Minibinder designs against the bacterial ribonuclease VapC

A glutamine on one helix of VapC stood out in the binding site, with a leucine, an arginine and a threonine of the 81-residue starting minibinder all meeting at this one residue. Every structure and binding outcome described here was predicted by computer, and none was measured.

The target sequence was: MRFLLDTNACVDYLTGRYPKAVKRIQESSPEDLCLSSVVVAELRYGADHSARRRTNHARIDALLAEIECLDFDLRAAAAYGRVRAQLEAAGRPIGPNDMLIAAHALSRRLSVVTDNVAEFGRVRGLKVRNWRQ

The starting binder was: EVERMKEYVDDLYAFAEKQGGGLKERFLRMLENFLNTDNELLAREFFYMLFNTMRIYGEDFEDDEFLREFMAEADAELDLL

Predicted starting complex, target first:
């Protein structure tokens, strides 16, 4: 396990909108990629909010059959406290779900795959990759 | 419709045999998931993902009316996610 995909990276993969990102995901060994349950929560919300609810839930199910999902556990929760304290002390907030995703990645020593390098880059010690480029 | 999609299994395996590494492994797992699901919506999503992968790697389906129409419909649905 090396890379944790953020929500936008999953959408890139499902939509095919960014061919470079799709190709990097396709070429990765199945053992190297994972999702956070926080990312899945965001995807499920997107499906429930969408005009094509049933189809979009099936797309998420297909993704989950392909890529392992890690539960946001107590180890991630401990990392979250440190991440939030660090960002608040620096006066550089990021999105609340992004903090959970970043903490989850840190707790597992994973790199986050995201196009939002500016926000995730604020998290000390987090490795960030942008596969759109 | 699922029975129609299963007519393409030989083509899917032929593509997989040309690949190596993570791509081959991931493609074969996706193909196995396609073959093992009894959920029609899920089967359609696996089928789309398999042929979209092939298309990204240069395969062309313009001579197959079913694939052409299937992929065009699926692509149009993606603009709504």
């Amino acid at each position: 396990m090396r890379f944790l995909l953020d929500t936008n990276a999953c959408v890139d993969y499902l939509t095919g909108r960014y061919p470079k990102a799709v190709k990097r995901i396709q070429e990765s060994s199945p053992e190297d990629l994972c999702l956070s349950s926080v990312v899945v929560a965001e995807l499920r919300y997107g499906a429930d909010h969408s005009a094509r609810r049933r189809t979009n839930h099936a797309r998420i199910d297909a993704l989950l059959a392909e890529i392992e999902c890690l539960d946001f556990d107590l180890r991630a929760a401990a990392a979250y406290g440190r991440v939030r304290a660090q960002l608040e002390a620096a006066g550089r907030p990021i999105g609340p779900n992004d903090m959970l995703i970043a903490a989850h990645a840190l707790s597992r020593r994973l790199s986050v795959v995201t196009d939002n390098v500016a926000e995730f880059g604020r998290v000390r010690g987090l490795k960030v990759r942008n596969w759109r480029q | 419709e699922v029975e129609r999609m299963k007519e393409y299994v030989d083509d899917l395996y032929a593509f997989a045999e040309k690949q190596g590494g993570g791509l081959k492994e991931r493609f074969l797992r996706m193909l196995e998931n396609f073959l093992n699901t009894d959920n029609e919506l899920l089967a359609r999503e696996f089928f789309y993902m398999l042929f979209n992968t092939m298309r990204i790697y240069g395969e062309d389906f313009e001579d197959d009316e079913f694939l052409r129409e299937f992929m065009a419909e699926a692509d149009a649905e993606l603009d709504l996610l």

That glutamine was the target's Q26. The binder's second helix lay beside it, with binder R26 hydrogen bonding to the target backbone at I25, S28 and S29. The third helix ran across the target from R54, A58, R59 and A62 to Y13, V22 and K23, while the fourth helix and the tail reached target T15, R52, N56 and R59. Each mutant was made from the running best, at first the starting design, and compared with it.

With G22R on the binder, predicted affinity roughly matched the running best. The glycine, in the second helix, had only grazed target Q26 through S29, whereas the arginine lay against E27, S28 and S29. Meanwhile binder R26 lost its hydrogen bond to target S29 and its salt bridge to E66, so gains and losses may have cancelled. The edit was not kept.

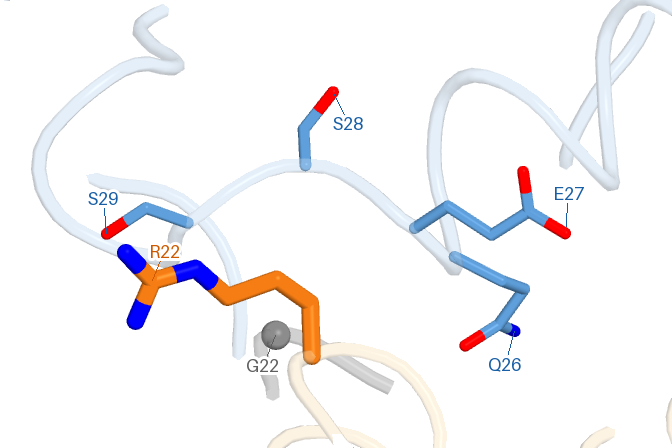
G22R beside target Q26, E27, S28 and S29, with the old side chain in gray, the new one in orange and target residues in blue. Here and below, any dashes link polar atoms that lie close in one sampled model; the text goes by what most predictions agree on, which may be fewer bonds.

The calculations indicated that L23F favored complex formation, and it became the running best. Both side chains rested on target Q26 from the second helix, but a flat aromatic ring can offer a glutamine a broader surface than leucine does. Binder M49 also gained contact with target L14, and binder I56 with P19, while binder Y57 lost its hydrogen bond to E27. Better nonpolar packing seemed to outweigh that loss.

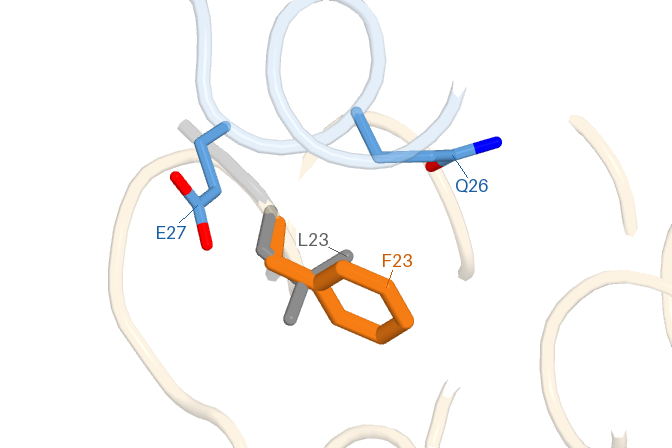
L23F with target Q26 and E27.

After Y57G, predicted binding fell sharply. The tyrosine, in the third helix, had lain against target K23, whose long hydrocarbon stem suits an aromatic ring. Glycine held no lasting contact, and binder M49 came away from target L14. Lost packing probably explained much of the drop, and glycine may also have loosened the helix. Y57 stayed.

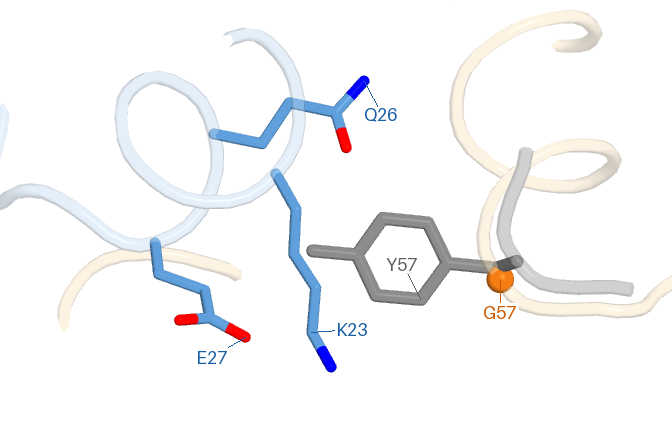
Y57G with target K23, Q26 and E27.

The G22A+A74Q mutant was predicted to be a much stronger binder than the running best, and both edits were carried forward. Neither made much contact: A22 only brushed target Q26 through S29, and Q74, in the fourth helix, skimmed target R59 as the alanine had. Elsewhere, binder Y57 regained its hydrogen bond to target E27 and binder L80 settled on T15. Replacing glycine with alanine may have steadied the second helix, but the contacts hardly explained so large a gain, and neither edit was tested alone.

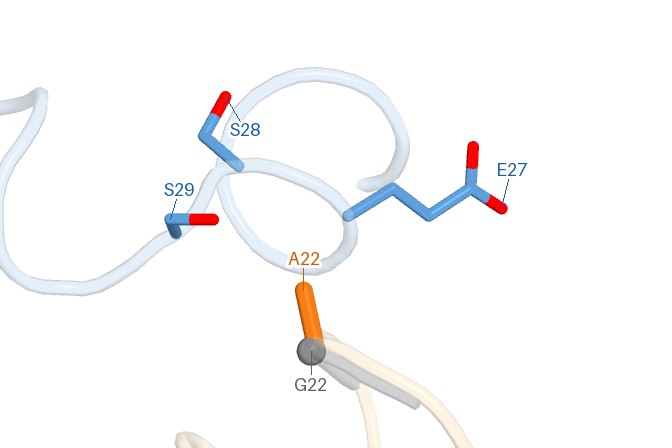
G22A, from G22A+A74Q, with target E27, S28 and S29.

With I56T, computed affinity dropped far below the running best. From the third helix, the isoleucine had covered a largely nonpolar patch formed by target G16, P19, V22 and the stem of K23. Threonine kept the last three but missed G16, and binder R26 lost contact with target P30. A shorter side chain bearing a hydroxyl was presumably a poor fit for that greasy surface, and I56 was retained.

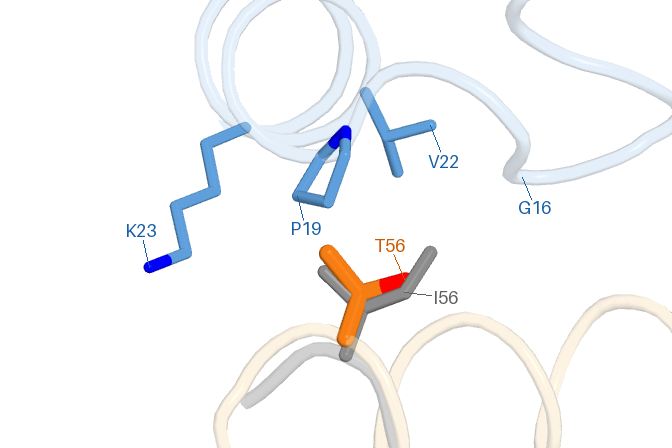
I56T with target G16, P19, V22 and K23.

The reversion F23L was calculated to disfavor complex formation. Ring packing on target Q26 gave way to a hydrogen bond between the two backbones. Binder T53 also hydrogen bonded to Q26, and binder A22 leaned on target E27 and S28, but binder M49 lost L14. The added contacts apparently did not make up for the ring, in agreement with the earlier comparison of these two residues. F23 remained.

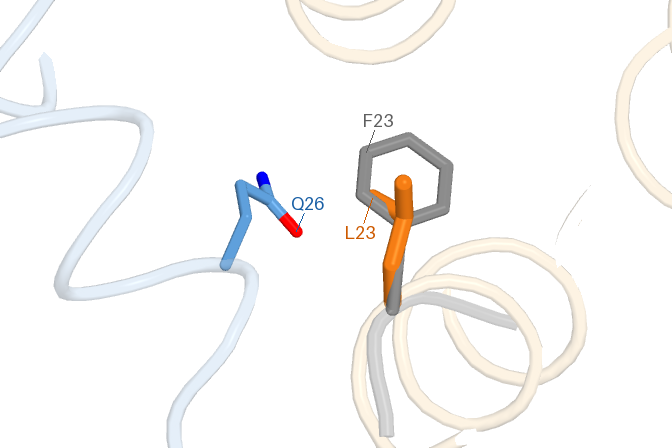
F23L with target Q26.

Modelled binding declined after F23L+L81F. Binder L23 again made the backbone hydrogen bond to target Q26, this time with some packing, and binder M49 again lost target L14. At the end of the tail, L81 had scarcely reached target V11 and G46, whereas phenylalanine pressed against both and against A47 and I60. Since F23L alone had fared similarly, the extra bulk at the terminus offered no evident rescue. Neither edit was kept.

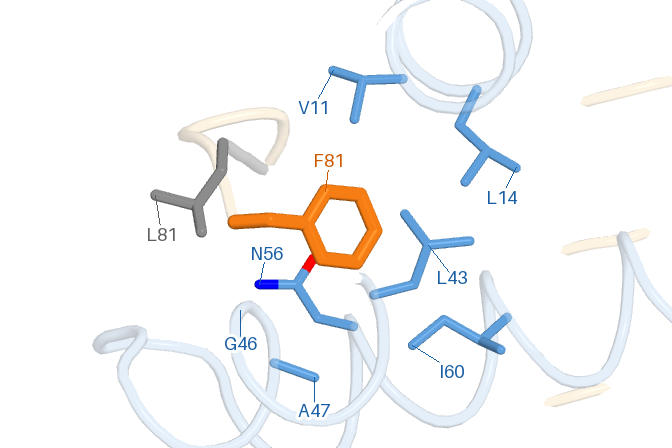
L81F, from F23L+L81F, with target V11, L14, L43, G46, A47, N56 and I60.

The E77D mutant was essentially no different from the running best in predicted binding. The glutamate, in the fourth helix, had rested against target R52, and the shorter aspartate kept that contact and added a salt bridge. An ion pair with a flexible loop arginine may earn little when water competes for both charges. E77 was left in place.

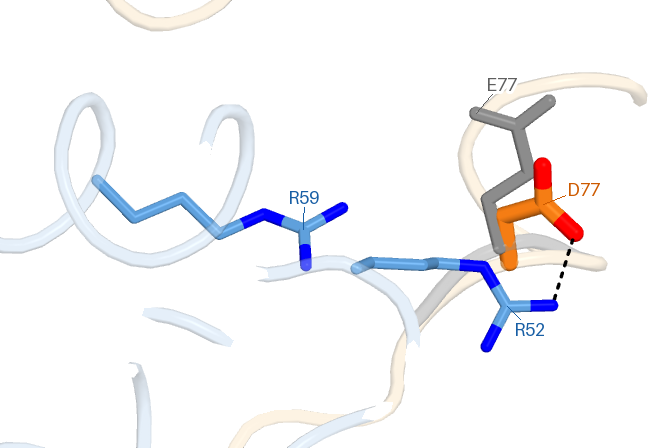
E77D with target R52 and R59.

With F46Y, predicted affinity decreased relative to the running best. The phenylalanine, in the third helix, had covered target A62 and A65, while tyrosine held only A62, and binder L80 slipped off target T15. Alanine side chains offer a hydroxyl no partner, so the added oxygen may have pushed the ring from its seat. The edit was dropped.

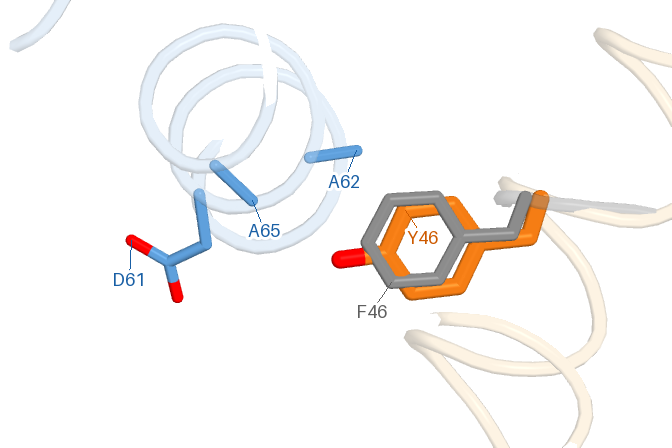
F46Y with target D61, A62 and A65.

The calculations indicated that F46Y+L80Q strongly disfavored complex formation. Binder Y46 again missed target A65. In the tail, residue 80 traded target T15 for R52, and binder D79 left R52 and formed a salt bridge with target R17. Binder R26 also lost target P30. The fall exceeded that of F46Y alone, suggesting that the polar glutamine added a cost in this setting, perhaps by rearranging the tail. Both edits were discarded.

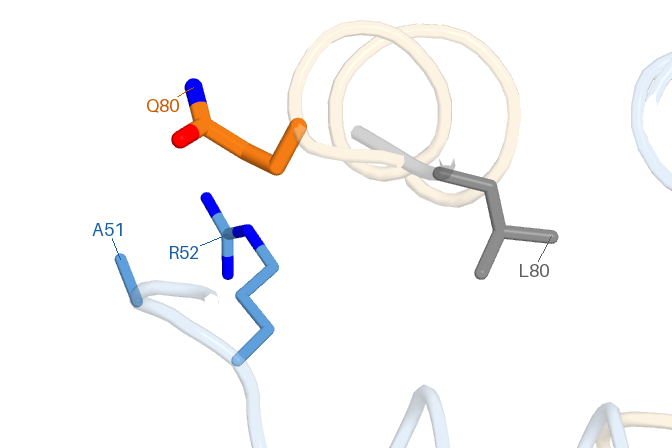
L80Q, from F46Y+L80Q, with target A51 and R52, the old binder being overlaid on the new pose.

Predicted binding was greatly reduced after E45D+L80I. Binder E45, in the third helix, had lain on target A58 and R59 and formed a salt bridge with R59. Aspartate lost A58 but paired with both R52 and R59, while binder I80 touched target L14, T15 and N56. Farther off, binder R26, M30 and L41 lost their packing on target P30, E66 and R54, respectively. The local gains thus seemed to come with a less favorable overall seating, for which neither edit could be singled out. Neither was kept.

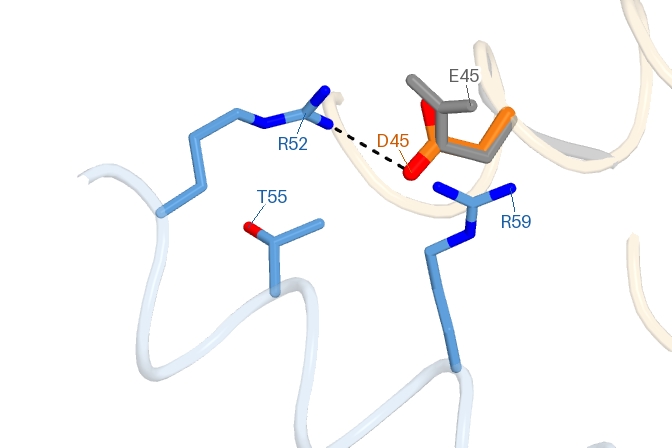
E45D, from E45D+L80I, with target R52, T55 and R59, the old binder being overlaid on the new pose.

The E45A mutant was a stronger binder by prediction and became the running best. Alanine gave up the salt bridge and the contact with target A58 but still touched R59. That arginine now hydrogen bonded to binder Q74 and lay against binder L78. Binder N52 gained a hydrogen bond to the backbone of target T15, which binder L80 no longer touched. A small, neutral residue may have freed R59 for other partners that together were worth more than the ion pair.

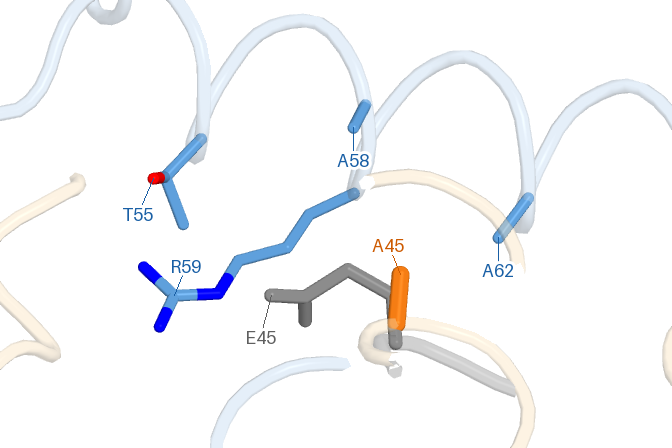
E45A with target T55, A58, R59 and A62.

With Y57D, computed affinity fell below the running best. The tyrosine had both covered target K23 and hydrogen bonded to E27, and aspartate kept no stable contact despite the nearby lysine. Binder M49, N52 and I56 also lost target L14, T15 and G16, respectively. As with glycine, the missing ring was the likely cause, possibly joined here by repulsion from E27. Y57 was kept.

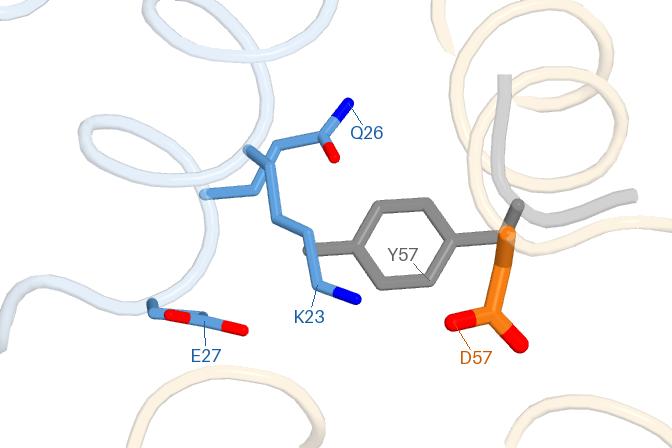
Y57D with target K23, Q26 and E27.

R29K was calculated to be about neutral toward complex formation. The arginine, in the second helix, had made only glancing contact with target P30, A65 and E66, and lysine formed a hydrogen bond to the E66 backbone. Exchanging one long, positive side chain for another at this lightly engaged position seemed to matter little, and R29 stayed.

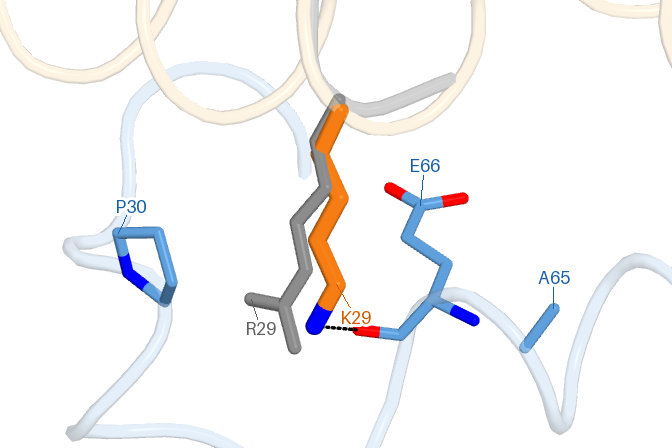
R29K with target P30, A65 and E66.

After M49E+I56M, predicted binding fell steeply. Binder M49 had nestled against target Y13 and L14, and binder I56 against G16, P19, V22 and K23. The mutant could not be placed on the target with confidence, so its contacts were unknown. Burying a charge beside Y13 and L14 would plausibly be costly, and a flexible methionine might fill the neighboring patch less snugly, but the two effects could not be separated. Both edits were set aside.

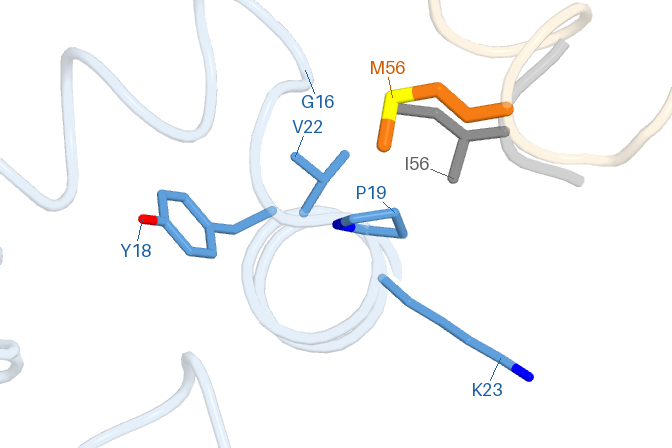
I56M, from M49E+I56M, with target G16, Y18, P19, V22 and K23.

The R26Y+L80N mutant was predicted to be a far weaker binder than the running best. Tyrosine lay on target Q26, P30 and E66 but lost the arginine's hydrogen bonds to the backbone of I25, S28 and S29. Asparagine abandoned the leucine's contacts with target L14 and N56, and binder M49, N52 and I56 again lost L14, T15 and G16. Arginine is well suited to capping carbonyls at the end of a helix, which made its removal a plausible cause, though this pair did not isolate it. Neither edit was adopted.

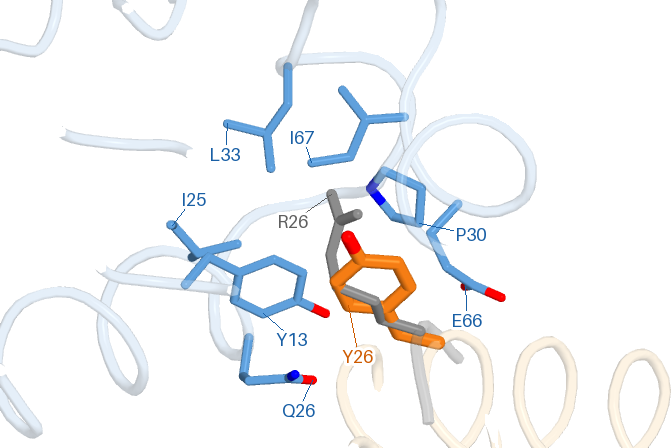
R26Y, from R26Y+L80N, with target Y13, I25, Q26, P30, L33, E66 and I67.

With L80A, predicted affinity was about level with the running best. Alanine let go of target L14 and N56, and binder N52, I56 and D79 lost contacts with target T15, G16 and A51. In exchange, binder E77 formed a salt bridge with target R59, and binder L78 made a backbone hydrogen bond to R17. The tail apparently had another workable arrangement. Leucine's packing was therefore dispensable here, which pointed toward R26Y in the previous mutant without clearing the asparagine. L80 was retained.

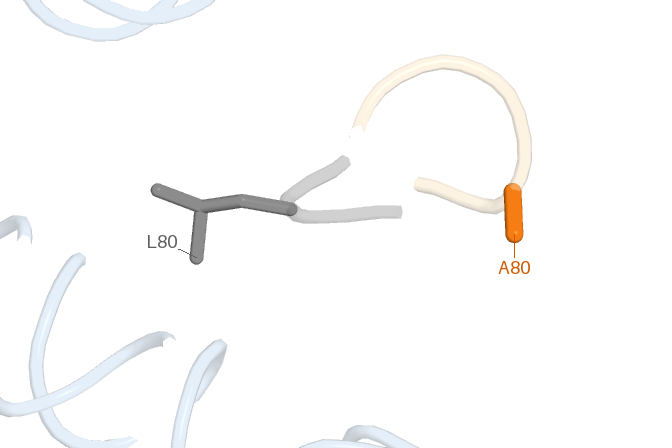
L80A, with the old binder overlaid on the new pose and no target residue near enough to draw.

The best design overall carried G22A+L23F+E45A+A74Q. Its interface was modelled with confidence, and its predicted binding was far better than that of the starting design.

Its sequence was: EVERMKEYVDDLYAFAEKQGGAFKERFLRMLENFLNTDNELLARAFFYMLFNTMRIYGEDFEDDEFLREFMAEQDAELDLL

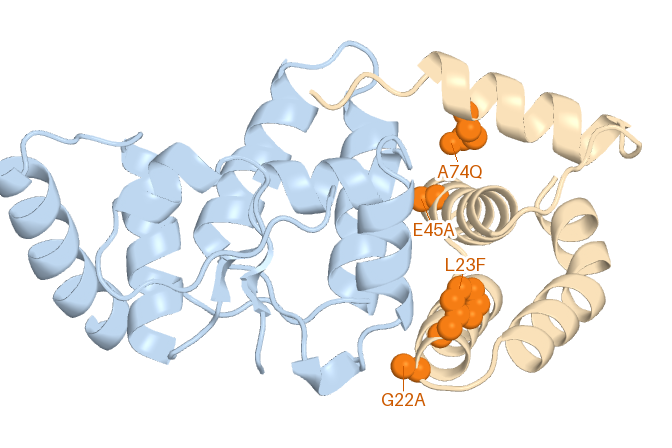
The final complex, with the target in pale blue, the binder in pale orange and side chains that differ from the start as orange spheres.

Taken together, the predictions favored a binder that covered this target's nonpolar surfaces with closely fitting side chains. Single edits supported phenylalanine at binder position 23 against target Q26, phenylalanine at 46 over A62 and A65, isoleucine at 56 on the P19 and V22 patch, and tyrosine at 57 along K23. Paired edits suggested, less firmly, keeping binder M49 against target Y13 and L14, and binder R26 against the backbone of I25, S28 and S29. Near target R59 the predictions preferred a small, neutral residue at binder 45, and they favored A22 and Q74 as a pair.

They weighed against adding a hydroxyl at binder 46 or 56, removing the ring at 23 or 57 and, tentatively, placing a charge at 49 or a polar amide at 80. The binder tolerated lysine at 29, aspartate at 77 and alanine at 80. Extra salt bridges to the target's arginines brought no evident predicted gain, and were a poorer guide than keeping the nonpolar contacts intact.